# Substitutions in a minibinder against a Larkinella FAD-binding oxidoreductase

This site on the FAD-binding oxidoreductase from Larkinella asks a binder to handle two kinds of chemistry at once. One part is a largely hydrophobic helix near the target's N-terminus, rich in leucine and other aliphatic residues. The other is a patch where tyrosines sit among lysines and small polar side chains, offering aromatic surface, positive charge and hydrogen bond partners close together.

Target sequence: MLKGFLLSLSLLMVIGVSEAQTVASGSRYPLTYKKRQILVGKGGGFTGASTVYYLLENGYLYRKTGTDSLFTPLGKQPAATTRRLFKELENNCRIKTTPFDHPGNTYQFVGWKKNEREYRVTWGASGQTVPPAFRTFYNSFMKLVPASGREE

The starting design is a helical minibinder of 82 residues: SLPPLTPEQREALREVRRQHREELRAEGIDPDALAASGDEDDALPEFILKLAKEARGGKPPSPQEIAYYLDLIQQFIEEEAQ

In silico complex, binder last:
């Protein structure tokens, strides 16, 4: 019997009508997501502008620039790629036990977040050498970002 | 942020979650264990997106539609956790 399936389709049609009326400006999903997130970003320089990418444990990638209140969805990443990046940041970079916070006039960072717990490694200051695994991770992560989403 | 769910939206999402849990049980997956690990919160959106795609004749949802569904489901999860 498919009674439950047919009811679900009807209920999705009600939800879909509301979707069609949504004001399209972005998402707040990363703010309330409960599982792990990877943050990778840069900022500072002449403009003071910042750009941060958020990879959620479920594979959805977002971007937030400057003081924007909403996140731009960039799509879902492959599950294997997402799992690999979390393992690299946790096990290879050991971000949870490797404090480093030396921003310069311009800076780059990687971060790990779950709920209120956040670990962040920031570099950019001359004379302060970040452990190389973090630069390698930053560059590897940035390969996920579509060319149209990479901003200078 | 999204406005609170309407009673109709909330009941619709509860019914879809009930159906998803029935399907999990049929596949030998304990829905209570999935909920306890937090994995149900990620699985329910994928189930709903699959149903939405099927209802649209196989046409994949746009990135904007996906973002809307994810926001809506997250609002639902938060309200149900109260």
């Amino acid at each position: 019997m498919l009674k439950g399936f047919l009811l679900s389709l009807s209920l999705l049609m009600v939800i879909g009508v509301s979707e069609a009326q949504t004001v399209a400006s972005g998402s707040r999903y990363p703010l309330t997501y409960k599982k792990r997130q990877i943050l990778v970003g840069k900022g500072g320089g002449f403009t003071g502008a910042s750009t941060v990418y958020y990879l959620l444990e479920n594979g959805y990638l977002y971007r937030k620039t400057g003081t924007d209140s909403l996140f731009t969805p960039l799509g879902k990443q492959p599950a294997a790629t997402t799992r690999r990046l979390f393992k690299e940041l946790e096990n290879n970079c050991r971000i949870k036990t490797t404090p480093f916070d030396h921003p310069g006039n311009t800076y780059q960072f990687v971060g790990w977040k779950k709920n209120e717990r956040e670990y962040r490694v920031t570099w950019g200051a001359s004379g302060q050498t970040v452990p190389p695994a973090f630069r390698t991770f930053y560059n590897s992560f940035m390969k996920l970002v579509p060319a149209s989403g990479r901003e200078e | 942020s999204l406005p609170p769910l309407t009673p109709e939206q909330r009941e619709a999402l509860r019914e879809v979650r009930r159906q998803h849990r029935e399907e999990l049980r049929a596949e030998g997956i304990d829905p209570d264990a999935l909920a306890a690990s937090g994995d149900e919160d990620d699985a329910l959106p994928e189930f709903i997106l699959k149903l939405a795609k099927e209802a649209r004749g196989g046409k994949p949802p746009s990135p904007q539609e996906i973002a809307y569904y994810l926001d809506l489901i997250q609002q639902f999860i938060e309200e149900e956790a109260q």

Every structure and outcome here reflects a computational model's view of the interface, and none is a laboratory measurement. The candidates form a ranked series of variants, each made from the best design so far and compared with it.

In the starting design, binder helix 1 lies against the target's hydrophobic helix. Binder helix 3 presents acidic residues to target K35 and K76, while binder helix 4 spans both regions, reaching from target I15 to Y29 and Y60.

## V16I, L51Q and E78D

The candidate carrying V16I, L51Q and E78D receives a predicted verdict of beneficial. In binder helix 1, V16 has no steady contact, whereas the slightly larger isoleucine reaches target L11. In helix 3, L51 rests on target L12, and glutamine keeps that contact while adding target F5 and S8. In helix 4, E78 lies against target T32 and hydrogen bonds to it, while the shorter aspartate forms a salt bridge with target K34 instead.

Binder Y68 also loses its packing against target S18, as does binder Q74 against target T32. Broader coverage of the target helix and the new charge pair may outweigh these losses, but no single substitution can be given the credit. All three are carried forward.

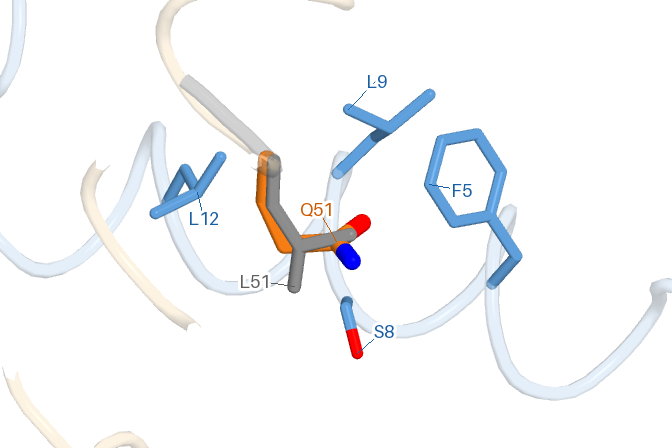
L51Q is shown with target F5, S8, L9 and L12, with the old side chain in gray, the new one in orange and the target's residues in blue. The close-ups each come from a single predicted structure, whose polar contacts are dashed; the discussion ignores those that don't recur across predictions.

## L70I

Under the L70I variant, interaction with the target is predicted to be strongly disfavoured. L70, in binder helix 4, sits against the target tyrosines Y29 and Y60. With isoleucine there, the model cannot place the binder reliably. The two side chains are alike in size and hydrophobicity, so shape is the likely issue: isoleucine branches next to the backbone, which may spoil the fit against the rings. Leucine stays.

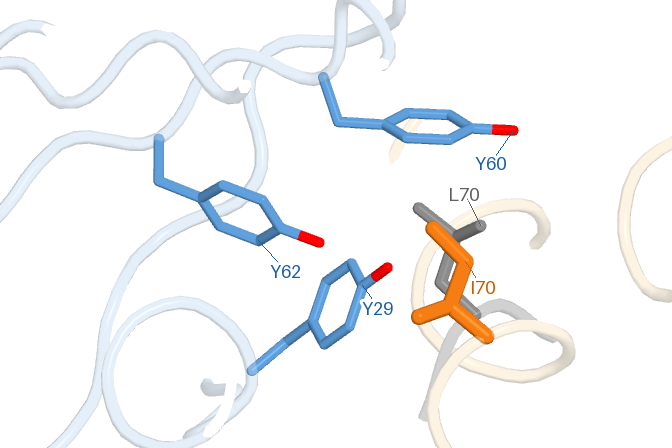
Binder substitution L70I is shown with target Y29, Y60 and Y62.

## P61L, I66V and L70K

For P61L, I66V and L70K together, the predicted outcome is a large loss of affinity. P61 lies in a binder loop and makes no lasting target contact. In helix 4, I66 touches target Y60, which it shares with binder L70. The candidate has no dependable bound structure.

Lysine brings a charge to an aromatic contact, valine trims the neighbouring hydrophobic surface, and losing proline may loosen the loop. Any of these could contribute, and their effects cannot be separated. None is kept.

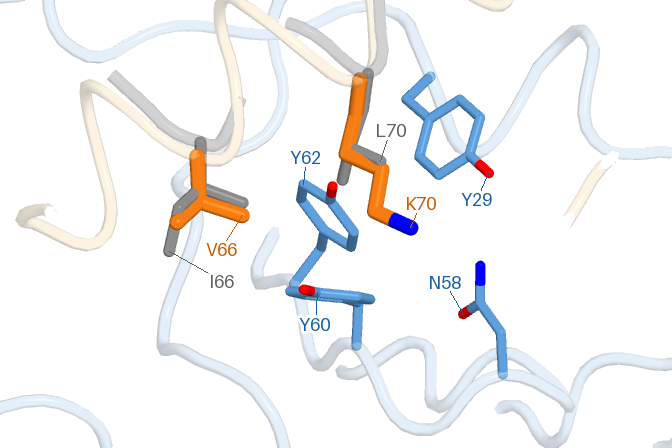
Binder substitutions L70K and I66V are shown with target Y29, N58, Y60 and Y62.

## L70V

L70V is expected to weaken the complex with the target greatly. Leucine's contacts with target Y29 and Y60 give way to an uncertain binding arrangement. Valine is shorter than leucine and, like isoleucine, branches at the beta carbon, a feature that helices accommodate less well. Taken together, the two single substitutions suggest that hydrophobicity alone is insufficient here and that leucine's shape matters. L70 is retained.

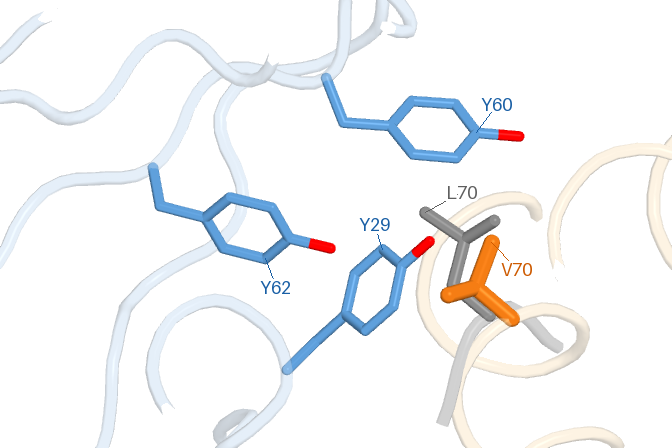
Binder substitution L70V is shown with target Y29, Y60 and Y62.

## F47Q

Introduced into this binder, F47Q is a major setback for predicted binding. F47, in helix 3, only grazes target S8, yet with glutamine the model settles on no clear complex. So slight a contact does not explain the result. One possibility is that the ring supports the binder's own helix packing, a job that a polar amide would do poorly. Phenylalanine stays.

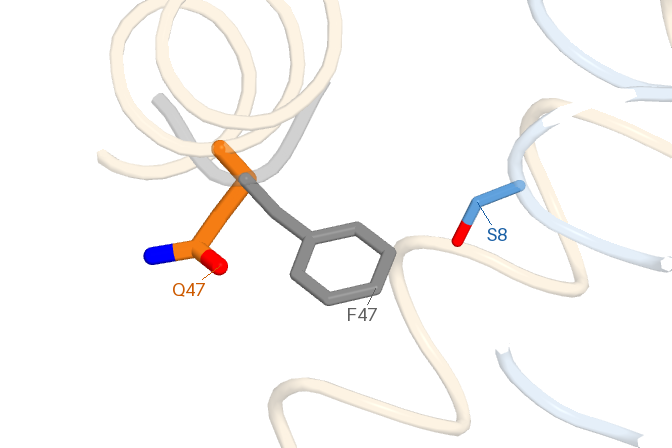
Binder substitution F47Q is shown with target S8.

## Q74V

For binding to the target, Q74V is predicted to be very harmful. Q74 lies one turn along binder helix 4 from L70 and also leans on target Y29. The valine candidate cannot be positioned with confidence. A short, branched side chain may fail to reach the tyrosine, and it offers no polar group to a partly polar region of the target. The substitution is dropped.

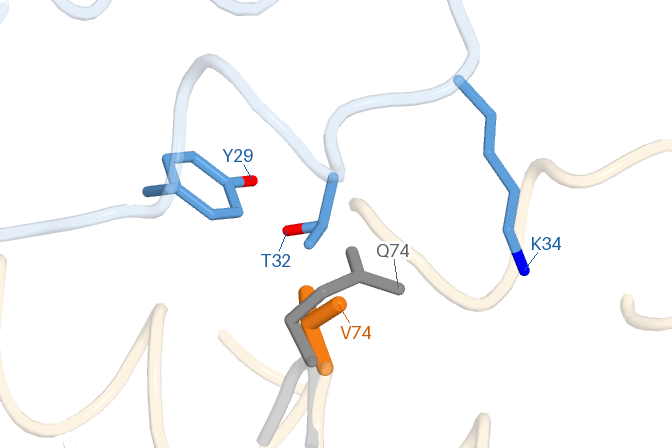
Binder substitution Q74V is shown with target Y29, T32 and K34.

## Q74M

The computed verdict on the Q74M variant is strongly detrimental. Methionine is about as long as glutamine and could in principle cover target Y29, but again no reliable complex emerges. Length alone therefore cannot account for both results. Valine and methionine both lack the amide, which suggests that its polarity or hydrogen bonding ability matters. Q74 remains.

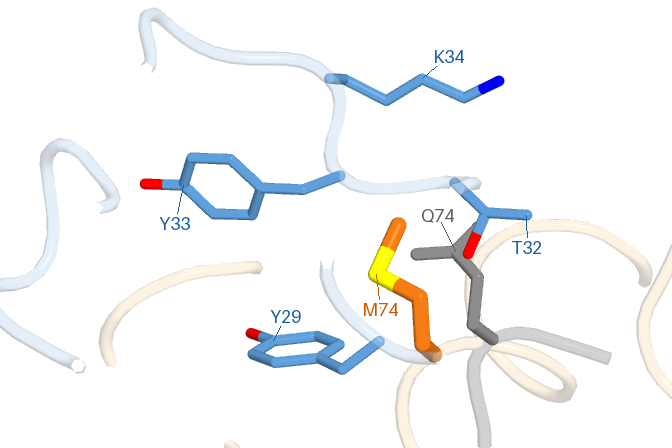
Binder substitution Q74M is shown with target Y29, T32, Y33 and K34.

## Y69V

With Y69V, interaction with the target is expected to be disfavoured. Y69, in binder helix 4, covers I15 and V17 of the target helix, whereas valine holds no steady contact.

The binder also shifts. Its I16 meets target S10, its Q51 meets target L11, and its E22 forms a salt bridge with target K3. Meanwhile binder A12 leaves target L11 and V14, and binder L13 leaves target I15. The new contacts apparently do not make up for the lost hydrophobic packing, and tyrosine is kept.

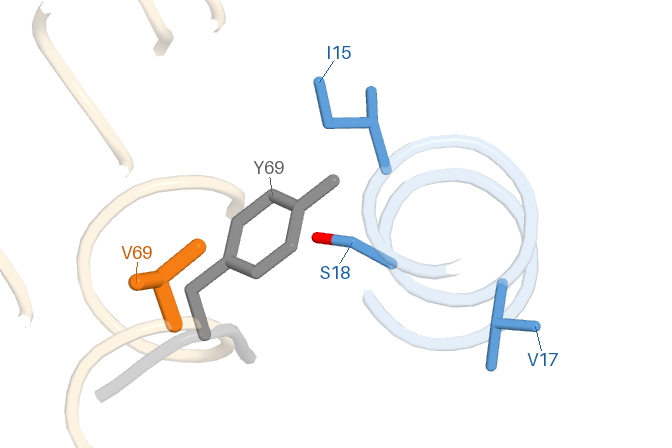
Binder substitution Y69V is shown with target I15, V17 and S18.

## E46N

The predicted outcome for E46N is a loss of affinity. E46, in binder helix 3, uses its carboxylate for both a hydrogen bond to target Y60 and a salt bridge with target K76. Asparagine leaves the binder's placement in doubt. It can still form hydrogen bonds, but it is shorter and uncharged, so it probably cannot serve both partners. Glutamate stays.

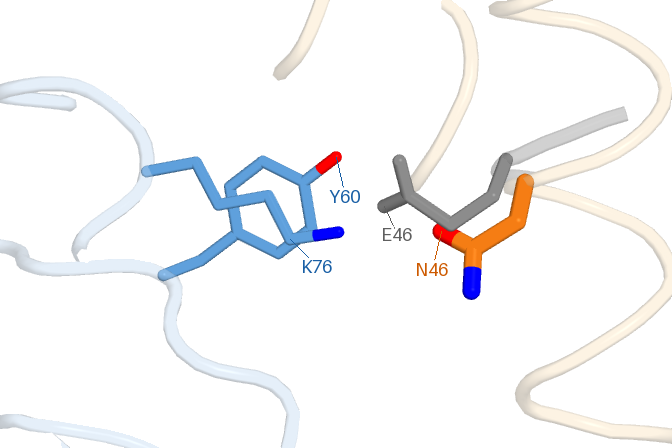
Binder substitution E46N is shown with target Y60 and K76.

## D42K

D42K is expected to weaken the complex severely. D42, one turn before E46 in binder helix 3, fits against target K35 and N58, forming a salt bridge with the first and a hydrogen bond with the second. The lysine candidate yields no trustworthy bound structure. Reversing the charge would plausibly turn attraction to target K35 into repulsion. The substitution is not kept.

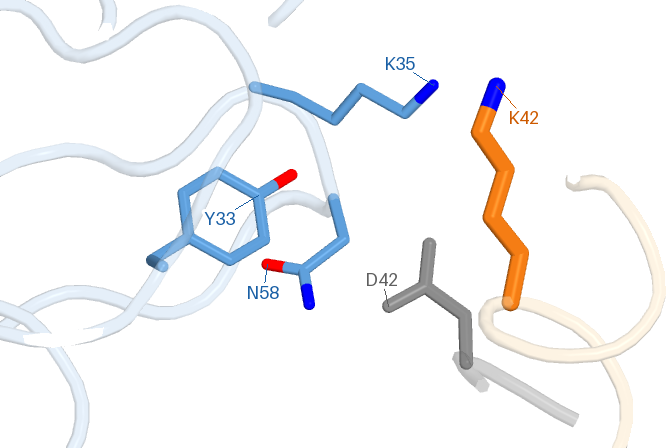
Binder substitution D42K is shown with target Y33, K35 and N58.

## D42A

In this binder, D42A is a large setback for modelled binding. Alanine can form neither the salt bridge to target K35 nor the side-chain hydrogen bond to target N58, and the complex is again poorly defined. Because alanine adds no bulk or positive charge, loss of the carboxylate is the simplest explanation for both results at this position. D42 remains.

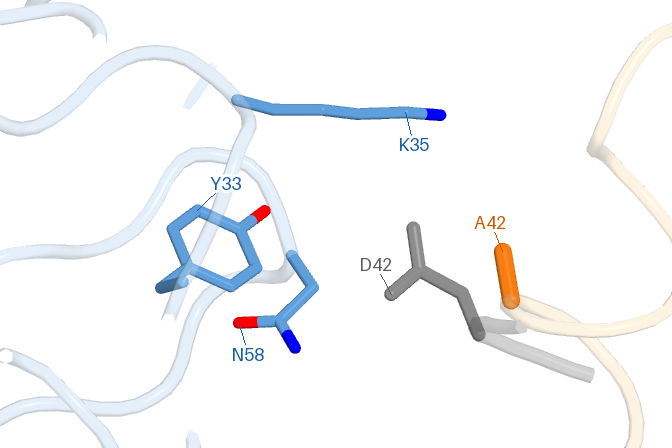
Binder substitution D42A is shown with target Y33, K35 and N58.

## F47L

For binding to the target, F47L is computed to be very harmful. The phenylalanine's marginal contact with target S8 again offers little explanation, and the leucine candidate has no reliable placement to inspect. Since a hydrophobic replacement fares badly just as a polar one does, the size or flat shape of the ring may be what counts. F47 is retained.

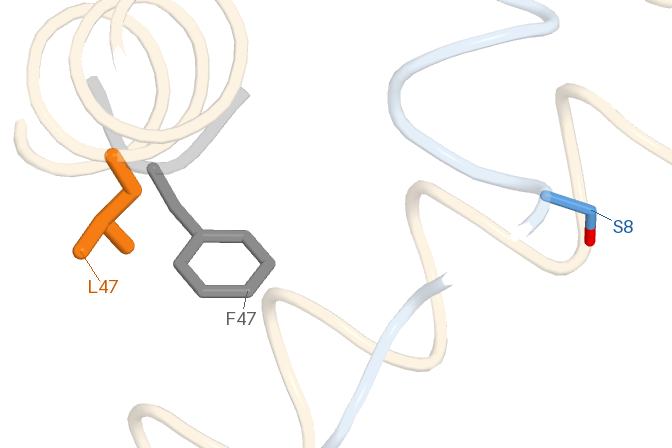
Binder substitution F47L is shown with target S8.

## E46F

The E46F variant receives a predicted verdict of strongly detrimental. Phenylalanine could in principle stack against target Y60, but it cannot reproduce glutamate's hydrogen bond to that residue or its salt bridge with target K76. The model finds no convincing arrangement. Both replacements at this position remove the negative charge, and the added nonpolar bulk may explain why this one costs more than asparagine. E46 stays.

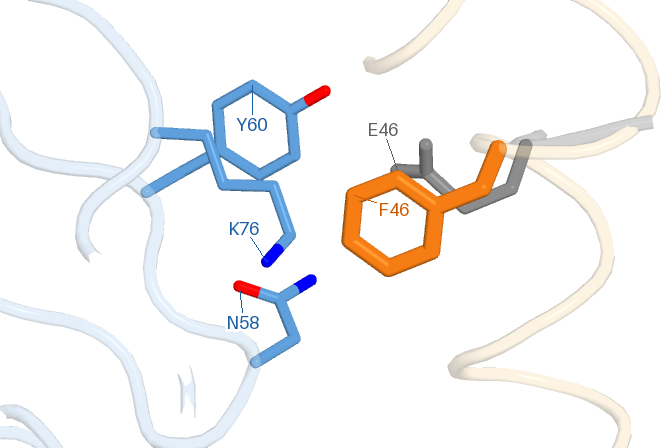
Binder substitution E46F is shown with target N58, Y60 and K76.

## Q9Y

Under the Q9Y variant, interaction with the target is predicted to be favoured. Q9, in binder helix 1, only brushes target V14 and I15, while tyrosine lies against target L11 and I15. A broad ring probably suits these aliphatic side chains better than an amide does.

The binder shifts as well. Its A12 moves from target L11 and V14 to S8, its L13 moves from target I15 to L12, and its S1 meets target R28. The gain may come partly from this repositioning. Q9Y joins the best design so far.

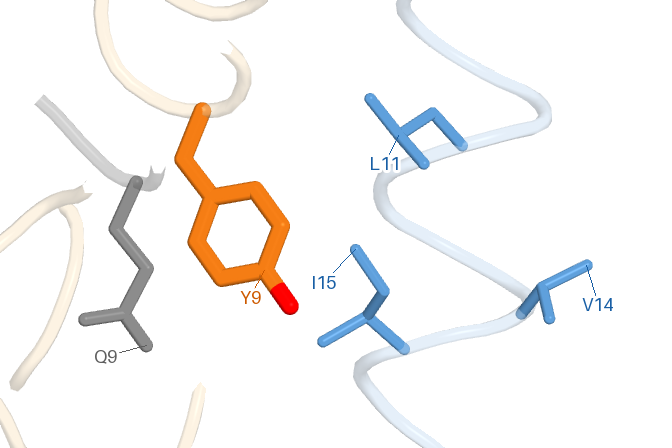
Binder substitution Q9Y is shown with target L11, V14 and I15.

## A52I

For A52I, the predicted outcome is a gain of affinity. A52, in binder helix 3, already touches target M13, and isoleucine keeps the same partner. The larger side chain probably buries more of the flexible, nonpolar methionine. Binder S1 loses its contact with target R28, which suggests that this contact is dispensable. A52I is carried forward.

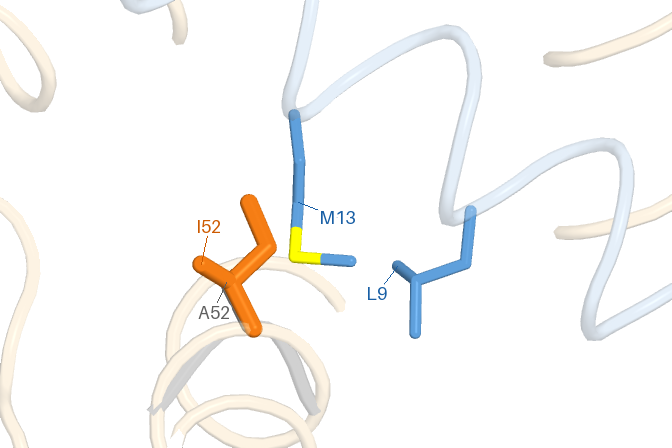
Binder substitution A52I is shown with target L9 and M13.

## Q64S

Q64S is expected to leave the strength of the complex essentially unchanged. Q64, in binder helix 4, touches target A20, and serine does too. This contact seems to need neither glutamine's length nor its amide. The best design so far keeps Q64.

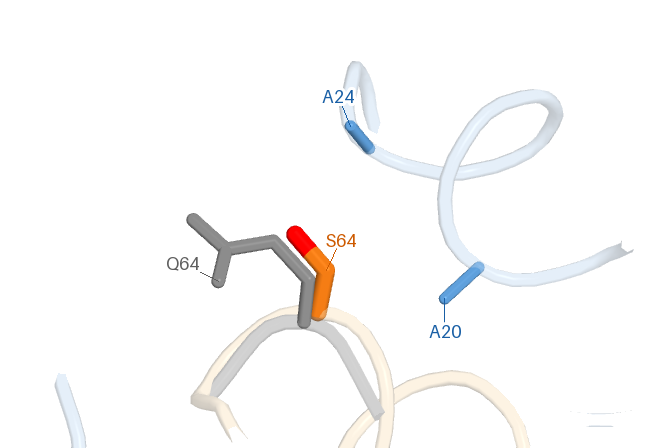
Binder substitution Q64S is shown with target A20 and A24.

## Q9Y, V16I, L51Q, A52I and E78D together

The best design overall carries these five substitutions. It ranks far above the starting design, and its interface is predicted with confidence.

Final sequence: SLPPLTPEYREALREIRRQHREELRAEGIDPDALAASGDEDDALPEFILKQIKEARGGKPPSPQEIAYYLDLIQQFIDEEAQ

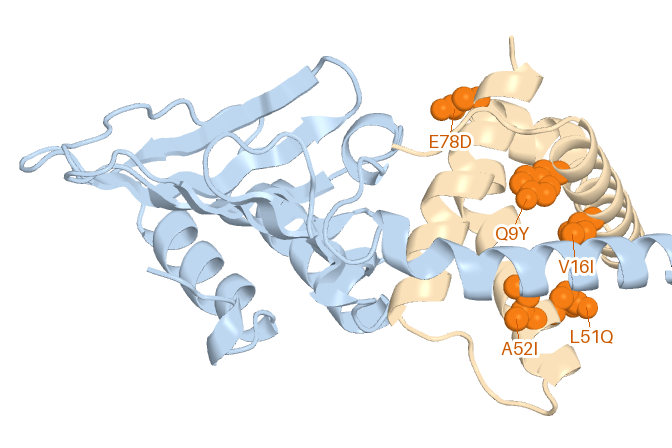
The whole final complex is shown with the target in pale blue, the binder in pale orange and the side chains that differ from the start as orange spheres.

## What this target wants from a binder

Along the target's hydrophobic helix, the predictions favour substantial, mostly nonpolar side chains. In the final complex, binder Y9 covers target L11 and I15, and binder I52 meets target M13. Binder Y69 rests on target L12 and G16 and hydrogen bonds to the L12 backbone. Binder I16 and Q51 both reach target F5 and L9, although their individual value is untested.

At the tyrosine and lysine patch, the predictions favour closely matched shape and charge. The binder does best with leucine at 70 against target Y29 and Y60, and glutamine at 74 against target Y29. Aspartate at binder position 42 serves target Y33, K35 and N58, while glutamate at 46 serves target Y60 and K76. Binder D39 and D78 add salt bridges with target K35 and K34, respectively, but neither is tested alone.

The predictions argue against removing the binder's carboxylates at 42 and 46, placing a beta-branched residue at 70, replacing the amide at 74 with a hydrophobic group, or shrinking Y69 to valine. They also favour keeping binder F47, which meets target F5 in the final complex and resists replacement even when its contact with the target is slight. Binder position 64, by contrast, accepts either glutamine or serine.